# Side-chain replacements in an antibody Fv modelled against a molybdopterin synthase sulfur carrier subunit

The starting design is an antibody Fv set against a largely helical surface of the molybdopterin synthase sulfur carrier subunit from Gammaproteobacteria. All structures and outcomes here come from computation, not measurement. Numbering runs sequentially along each chain.

Target: MIKVLFFAQVRELLGTDSLTLDPRGLTTVEAVRQQLIARGDRWALALEEGKLLAAVNQTLTSFDHPLVSGDEVAFFPPVTGG

Starting design: VH: EVQLVQSGAEVKKPGASVKVSCKASGYTLDMPYMYWVRQAPGQGLEWIGEIFTDDGNTNFNEKFKSRATLTVDTSTSTAYLELSSLRSEDTAVYYCARVNDDTYWGQGTLVTVSS VL: DIQMTQSPSSLSASVGDRVTITCKASQNIRHLVAWFQQKPGKAPKGLIRSTSILLSGVPSRFSGSGSGTDFTLTISSLQPEDFATYYCQQDFRVPLTFGQGTKVEIK

Modelled complex:
Amino acid sequence: MIKVLFFAQVRELLGTDSLTLDPRGLTTVEAVRQQLIARGDRWALALEEGKLLAAVNQTLTSFDHPLVSGDEVAFFPPVTGG
Amino acid sequence: EVQLVQSGAEVKKPGASVKVSCKASGYTLDMPYMYWVRQAPGQGLEWIGEIFTDDGNTNFNEKFKSRATLTVDTSTSTAYLELSSLRSEDTAVYYCARVNDDTYWGQGTLVTVSS
Amino acid sequence: DIQMTQSPSSLSASVGDRVTITCKASQNIRHLVAWFQQKPGKAPKGLIRSTSILLSGVPSRFSGSGSGTDFTLTISSLQPEDFATYYCQQDFRVPLTFGQGTKVEIK
């Protein structure tokens, strides 16, 4: 299983803070993003490329980062620094 | 092309439950998202809730959360809405809708609740 | 909950007329508005999603515009089959909500 966490504005827009996905076919962070944006326009907005950061097991990663069963993927917006 | 075929009209007494089915047919069986809407006679549209077919997660209009259950049986491509503790104000046409790049609606199921 | 308010509640028009229906959201919903058409005794039919994206099989005389809180559905040249009730819907936040509808009638 792959656990997916949502933080800040991403969590608020989606109305959930987490979900669990079957890892079959989910070989990268991008594959997870693609499966979730297929849910609808609200998900596509919340997970829009270019406005989204990802972490795997609490380490900031690229969307090309590989995944294995048991991994935890977090999606969140960039921190707004002054 | 996706077609959504819903179960037939139901007549129920107050306090009973109803289970409406929505069967998908066509070449696209992997739609990840469905929602349910109802329309009381002469009234507008009211969203009941949604279900995501990939993880089974649901969200509900708070009005229905304690009485509604949404499920999907992927082996038969059939979604279900169960609504319990029926009241006369639950009399409505109930619709399922599937979401992909487009939105497709079932033909509707009339549920009548009367003493 | 986000309230969607349509204007007008009804209108009368002739074939060939340009028809404009507006929808106002009680808070910013970005571009997440859908529009539906419903004829008596029939299920709703999707027309537009994400403010301006026409759904498959929808004639090009239908268009949508707006952002934030103010949205518009336009029928550039009304046809006999367009006499129906039209609904906007926000898809920004659960619970999803519809406008009260706009009935387009023959003048």

Heavy Asp54 and Asp55 form salt bridges with target Arg39, while heavy Phe52 rests on Arg39 and Trp43. Heavy Glu50 and light Asp91 pair with target Arg42, and light Arg49 and Ser50 engage target Asp41. Light Arg30 and Leu32 cover target Leu45, and light Phe92 meets target Leu13. Each trial modifies the baseline, the best design up to that point.

## Trial 1: Heavy Asn57 to Leu

Heavy Asn57, in CDR-H2, only grazes target Thr16. The complex with the Leu variant is predicted to be about as tight as the baseline. Leucine packs against target Thr16 and Trp43, but heavy Pro32 loses contact with target Ala38, which may offset the gain. The replacement is not kept.

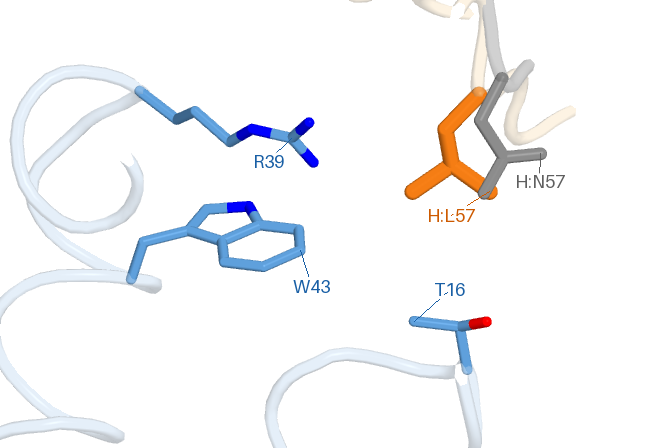
Heavy Asn57 to Leu near target Thr16, Arg39 and Trp43, with the old side chain gray, the new one orange and target residues blue. Here and below, any dashes link polar atoms that lie close in one sampled model; some don't hold up in repeat predictions, and the text doesn't count them.

## Trial 2: Heavy Phe52 to Tyr, heavy Asn59 to Ile and light Arg93 to Lys

In CDR-H2, heavy Phe52 lies against target Arg39 and Trp43, and heavy Asn59 brushes Arg42. In CDR-L3, light Arg93 has marginal contact with target Glu12 and Arg42. The triple variant looks like an improvement in the model and becomes the baseline.

Tyr52 keeps its packing and adds a hydrogen bond to target Trp43. Ile59 covers the target's Gly15–Thr16 loop, and Lys93 lies along target Glu12 and Leu13, forming a salt bridge with Glu12. Elsewhere, light Arg30 pairs with target Glu48 and light Val94 reaches Gly15, while contacts from heavy Pro32, heavy Asp54 and light Leu32 to target Ala38, Gln35 and Arg42, respectively, disappear. The broader coverage plausibly helps, but no single replacement can be credited.

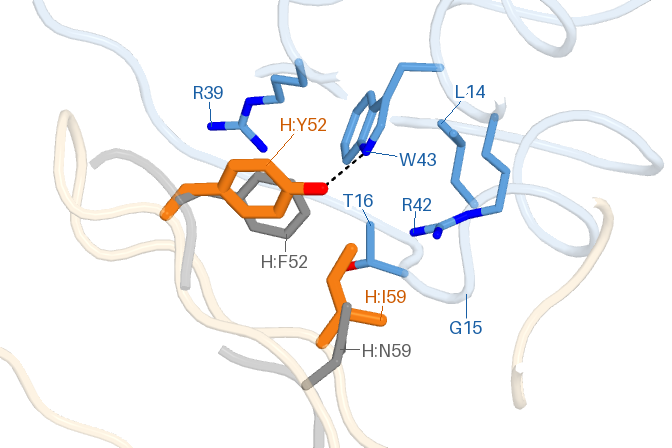
Heavy Phe52 to Tyr and Asn59 to Ile, with target Leu14, Gly15, Thr16, Arg39, Arg42 and Trp43.

## Trial 3: Light Phe92 to Leu

Light Phe92, in CDR-L3, now spans target Leu13 and Leu45. Should the binder carry Leu here, its affinity is expected to fall sharply. Leucine reaches only Leu13, and neighboring light Lys93 loses its packing on target Glu12 and Leu13. The smaller side chain appears unable to bridge this hydrophobic patch. Phe92 stays.

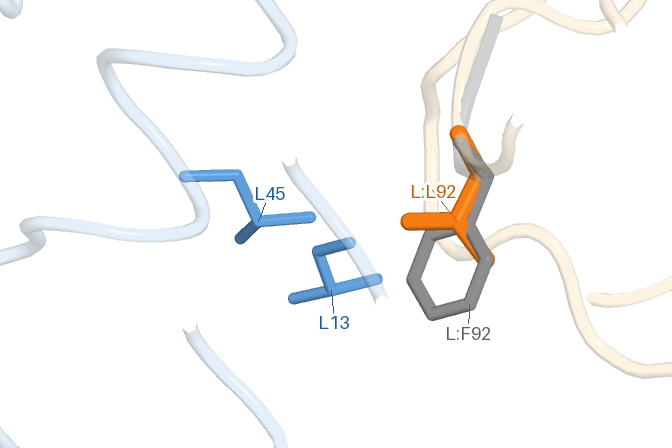
Light Phe92 to Leu, with target Leu13 and Leu45.

## Trial 4: Light Ser50 to Lys

Light Ser50, in CDR-L2, hydrogen-bonds to target Asp41. For the binder carrying Lys, computed association is favored over the baseline. Lysine trades the hydrogen bond for packing against Asp41. Its length and a positive charge near the carboxylate may both help, although no salt bridge appears. Lys50 is carried forward.

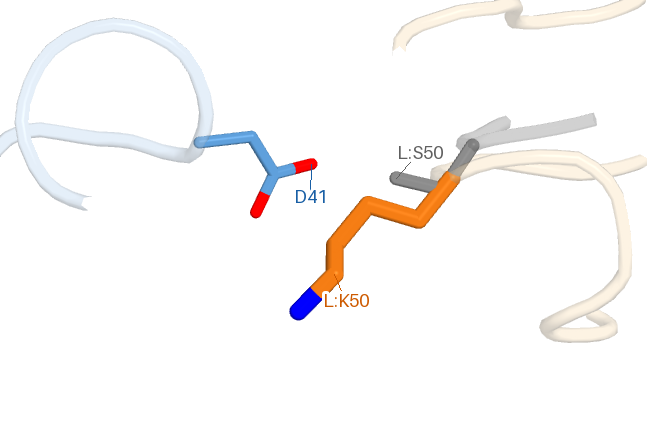
Light Ser50 to Lys beside target Asp41.

## Trial 5: Light Leu32 to Val

Light Leu32, in CDR-L1, sits against target Asp41 and Leu45. The Val variant is predicted to bind about as tightly as the baseline. Valine preserves both contacts, suggesting that a smaller aliphatic group suffices. Light Arg30 comes near the like-charged target Lys51 without evident cost. Leu32 is retained.

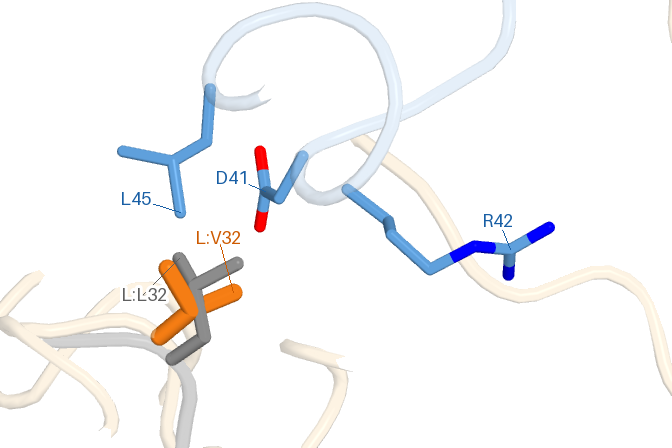
Light Leu32 to Val, with target Asp41, Arg42 and Leu45.

## Trial 6: Heavy Glu50 to Ser, heavy Ile59 to Leu and light Lys50 to Met

Heavy Glu50 forms a salt bridge with target Arg42, heavy Ile59 covers Gly15 and Thr16, and light Lys50 rests on Asp41. In the model, this combination is a large step backward, and it is discarded.

Ser50 makes no lasting contact, Leu59 leaves the loop and merely skims target Arg42, and Met50 meets Asp41 without a charge. The light Arg30 bridge to target Glu48 and light Lys93 packing on target Leu13 also vanish. A new hydrogen bond from heavy Tyr52 to Arg42 and relief of a like-charge approach between light Asp91 and target Asp41 evidently do not compensate. Lost charge pairing and loop coverage are likely causes, but their shares cannot be separated.

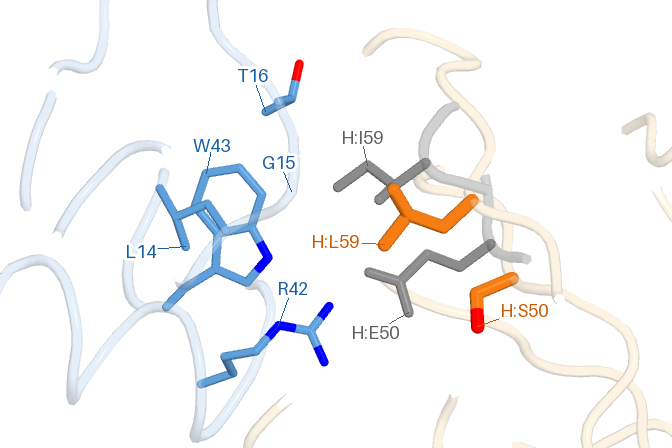
Heavy Ile59 to Leu and Glu50 to Ser, with target Leu14, Gly15, Thr16, Arg42 and Trp43.

## Trial 7: Heavy Asn100 to Gln

Heavy Asn100, in CDR-H3, has no persistent target contact. With Gln in its place, predicted affinity holds steady. The longer amide hydrogen-bonds to the backbone of target Ala38, perhaps only replacing a bond to water. The baseline is unchanged.

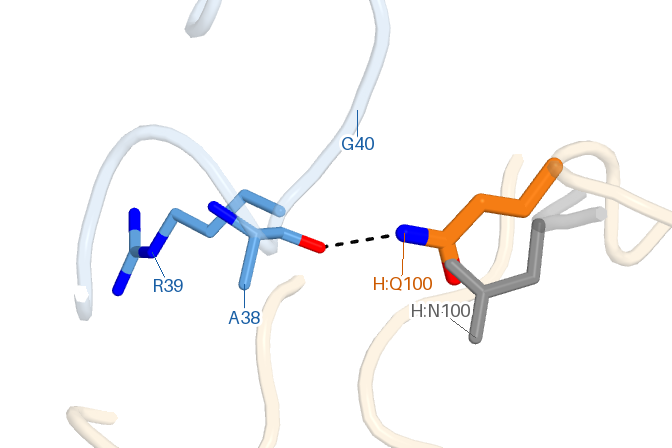
Heavy Asn100 to Gln, with target Ala38, Arg39 and Gly40.

## Trial 8: Heavy Asn57 to Leu

In the current baseline, heavy Asn57 lightly touches target Thr16, Ser18, Leu19 and Arg39. For the Leu variant, modelled association is favored, and the replacement is adopted. Leucine packs on target Thr16 and Trp43, as in trial 1, where it brought no gain. Its value apparently depends on context: Tyr52 and Ile59 now flank it, and the heavy Pro32 contact lost then is already absent.

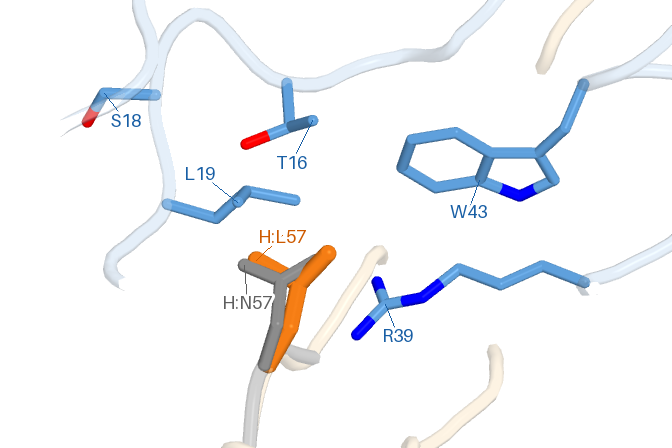
Heavy Asn57 to Leu, with target Thr16, Ser18, Leu19, Arg39 and Trp43.

## Trial 9: Heavy Tyr33 to Phe

Heavy Tyr33, in CDR-H1, now only skims target Arg39. The Phe variant is predicted to form a complex as tight as the baseline's. Its contact is equally faint, so the hydroxyl seems to contribute little. Tyr33 remains.

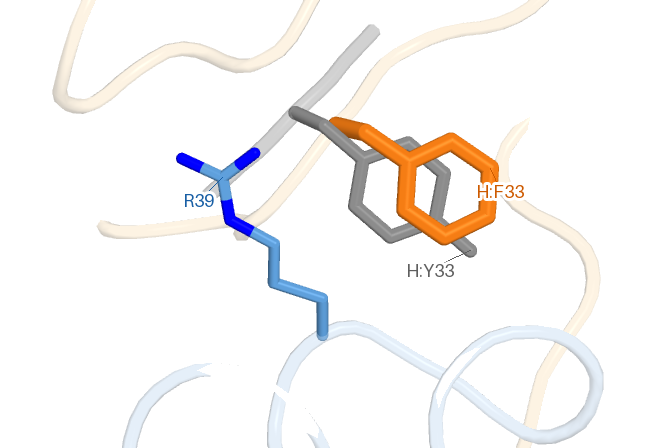
Heavy Tyr33 to Phe near target Arg39.

## Trial 10: Light Phe92 to Tyr

Light Phe92 bridges target Leu13 and Leu45. By the calculation, Tyr makes no appreciable difference, and it is not adopted. It retains both contacts, which supports the inference from trial 3 that an aromatic ring has the reach this patch requires.

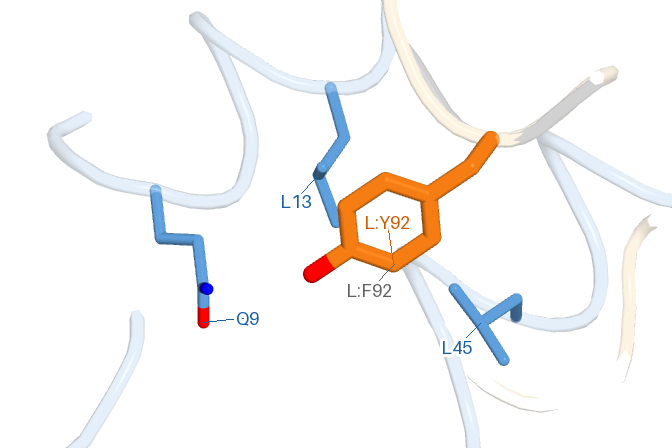
Light Phe92 to Tyr, with target Gln9, Leu13 and Leu45.

## Trial 11: Light Leu96 to Pro

Light Leu96, in CDR-L3, makes glancing contact with target Arg42. Should the binder carry Pro, its affinity is expected to rise. Proline itself touches Arg42 just as lightly, but its neighbors gain contacts. Light Val94 forms a backbone-to-backbone hydrogen bond with target Leu13 and packs on Leu14. Light Asp91 packs on Arg42 and no longer crowds target Asp41. Proline restricts the backbone and probably holds the loop in a better-fitting shape. It joins the baseline.

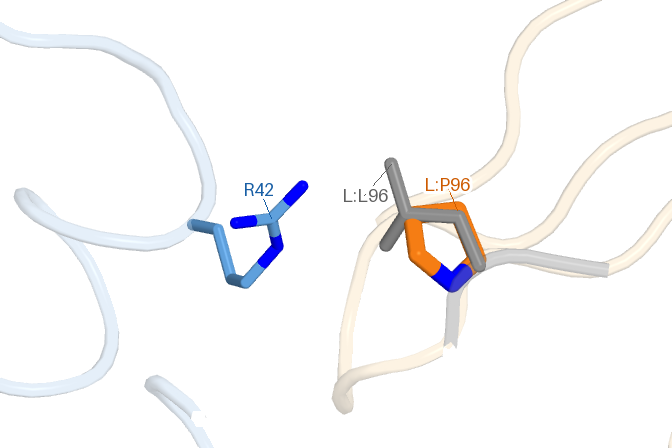
Light Leu96 to Pro near target Arg42.

## Trial 12: Heavy Tyr33 to Glu

Heavy Tyr33 still sits at the fringe of target Arg39. For the binder carrying Glu, predicted association is on par with the baseline. Despite its complementary charge, glutamate forms no salt bridge, although heavy Tyr35 gains a hydrogen bond to target Arg42. Position 33 seems too peripheral to matter much, and Tyr stays.

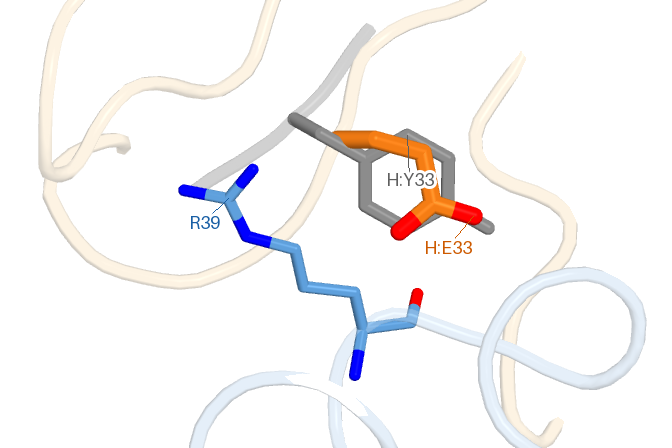
Heavy Tyr33 to Glu near target Arg39.

## Trial 13: Light Arg30 to Lys, Leu32 to Arg and Phe92 to Arg

All three original residues pack on target Leu45. Light Arg30 also pairs with target Glu48, Leu32 meets Asp41, and Phe92 meets Leu13. The triple variant is predicted to bind far less tightly than the baseline and is dropped.

The three positions keep their packing partners, and Arg32 adds a salt bridge to target Asp41. However, Lys30 loses Glu48 and approaches target Lys51, while heavy Leu57 leaves target Thr16. Clustering positive charges over two hydrophobic leucines is probably costly, though no one replacement is isolated.

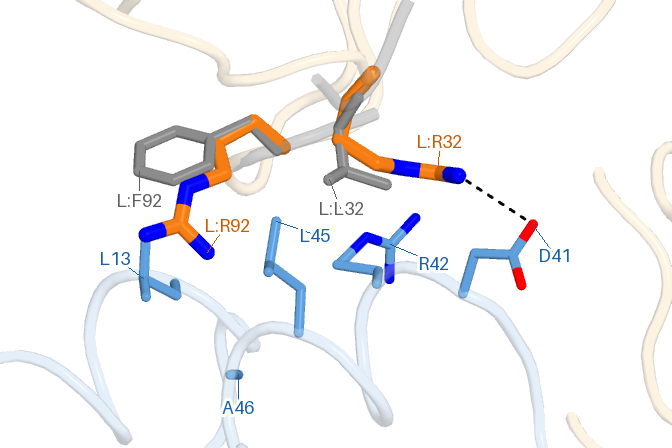
Light Phe92 to Arg and Leu32 to Arg, with target Leu13, Asp41, Arg42, Leu45 and Ala46.

## Trial 14: Heavy Asp55 to Leu

Heavy Asp55, in CDR-H2, forms a salt bridge with target Arg39. The Leu variant looks like an even trade in the model and is not kept. Leu55 packs against Arg39, and heavy Leu57 gains contact with target Leu19. This packing may offset the lost bridge, especially as heavy Asp54 still supplies one.

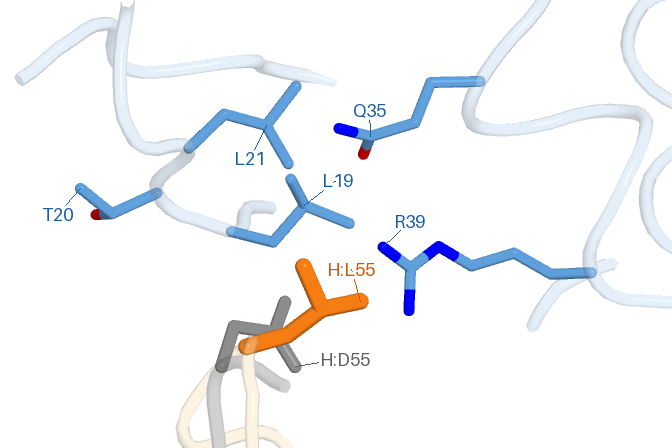
Heavy Asp55 to Leu, with target Leu19, Thr20, Leu21, Gln35 and Arg39.

## Trial 15: Light Leu32 to Val

Light Leu32 still contacts target Asp41 and Leu45, now in a baseline containing heavy Leu57 and light Pro96. With Val, affinity is expected to hold steady. Both contacts persist, as in trial 5, so either aliphatic residue appears adequate. Leu32 stays.

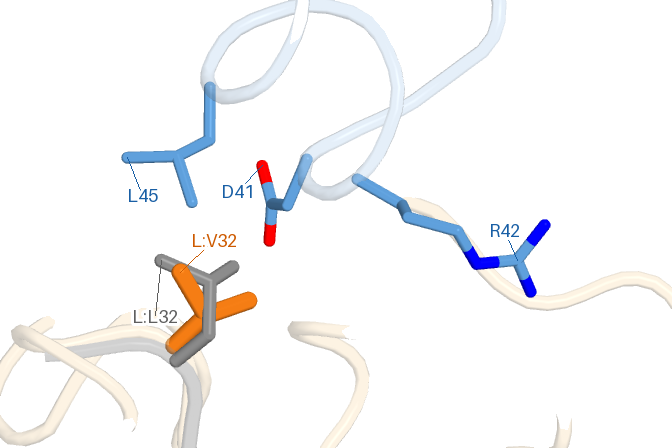
Light Leu32 to Val beside target Asp41, Arg42 and Leu45.

## Trial 16: Heavy Asp54 to Glu

Heavy Asp54, in CDR-H2, pairs with target Arg39. For the Glu variant, computed association matches the baseline. The salt bridge survives, presumably because the flexible arginine accommodates either length of acid. The replacement is not adopted.

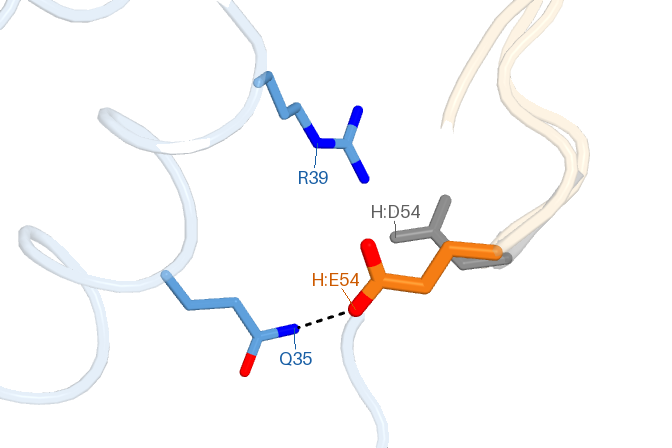
Heavy Asp54 to Glu, with target Gln35 and Arg39.

## The resulting design

The best design is the baseline established in trial 11. It carries heavy Tyr52, Leu57 and Ile59 and light Lys50, Lys93 and Pro96. Its interface is modelled with confidence, and its predicted binding is far better than that of the starting design.

Final design: VH: EVQLVQSGAEVKKPGASVKVSCKASGYTLDMPYMYWVRQAPGQGLEWIGEIYTDDGLTIFNEKFKSRATLTVDTSTSTAYLELSSLRSEDTAVYYCARVNDDTYWGQGTLVTVSS VL: DIQMTQSPSSLSASVGDRVTITCKASQNIRHLVAWFQQKPGKAPKGLIRKTSILLSGVPSRFSGSGSGTDFTLTISSLQPEDFATYYCQQDFKVPPTFGQGTKVEIK

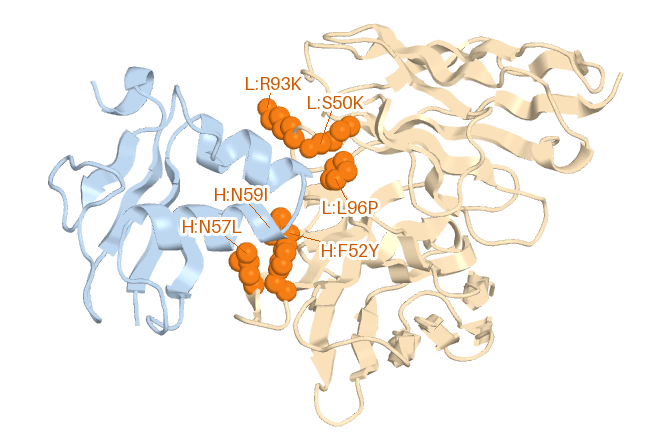
The whole final complex, with the target pale blue, the binder pale orange and side chains that differ from the start as orange spheres.

## What the predictions favor against this target

The predictions favor complementary charges around well-covered hydrophobic patches. Target Arg42 takes acids at heavy 50 and light 91. Target Arg39 takes Asp or Glu at heavy 54, with Asp or Leu at heavy 55. Target Asp41 suits light Arg49 and Lys50, and target Glu48 pairs with light Arg30.

Target Leu13 and Leu45 are best served by an aromatic residue at light 92, supported by Leu or Val at light 32. The surface formed by target Gly15, Thr16 and Trp43 favors heavy Tyr52, Leu57 and Ile59 together. Light Pro96 appears to seat CDR-L3 so that Lys93 and Val94 follow the target from Glu12 to Gly15. The replacements tried at heavy 33 and 100 change little.

The predictions disfavor shrinking light 92 to Leu. Judging from combined replacements only, they also disfavor crowding positive charge over the target's leucine patch, and removing the charges at heavy 50 and light 50 while uncovering the Gly15–Thr16 loop.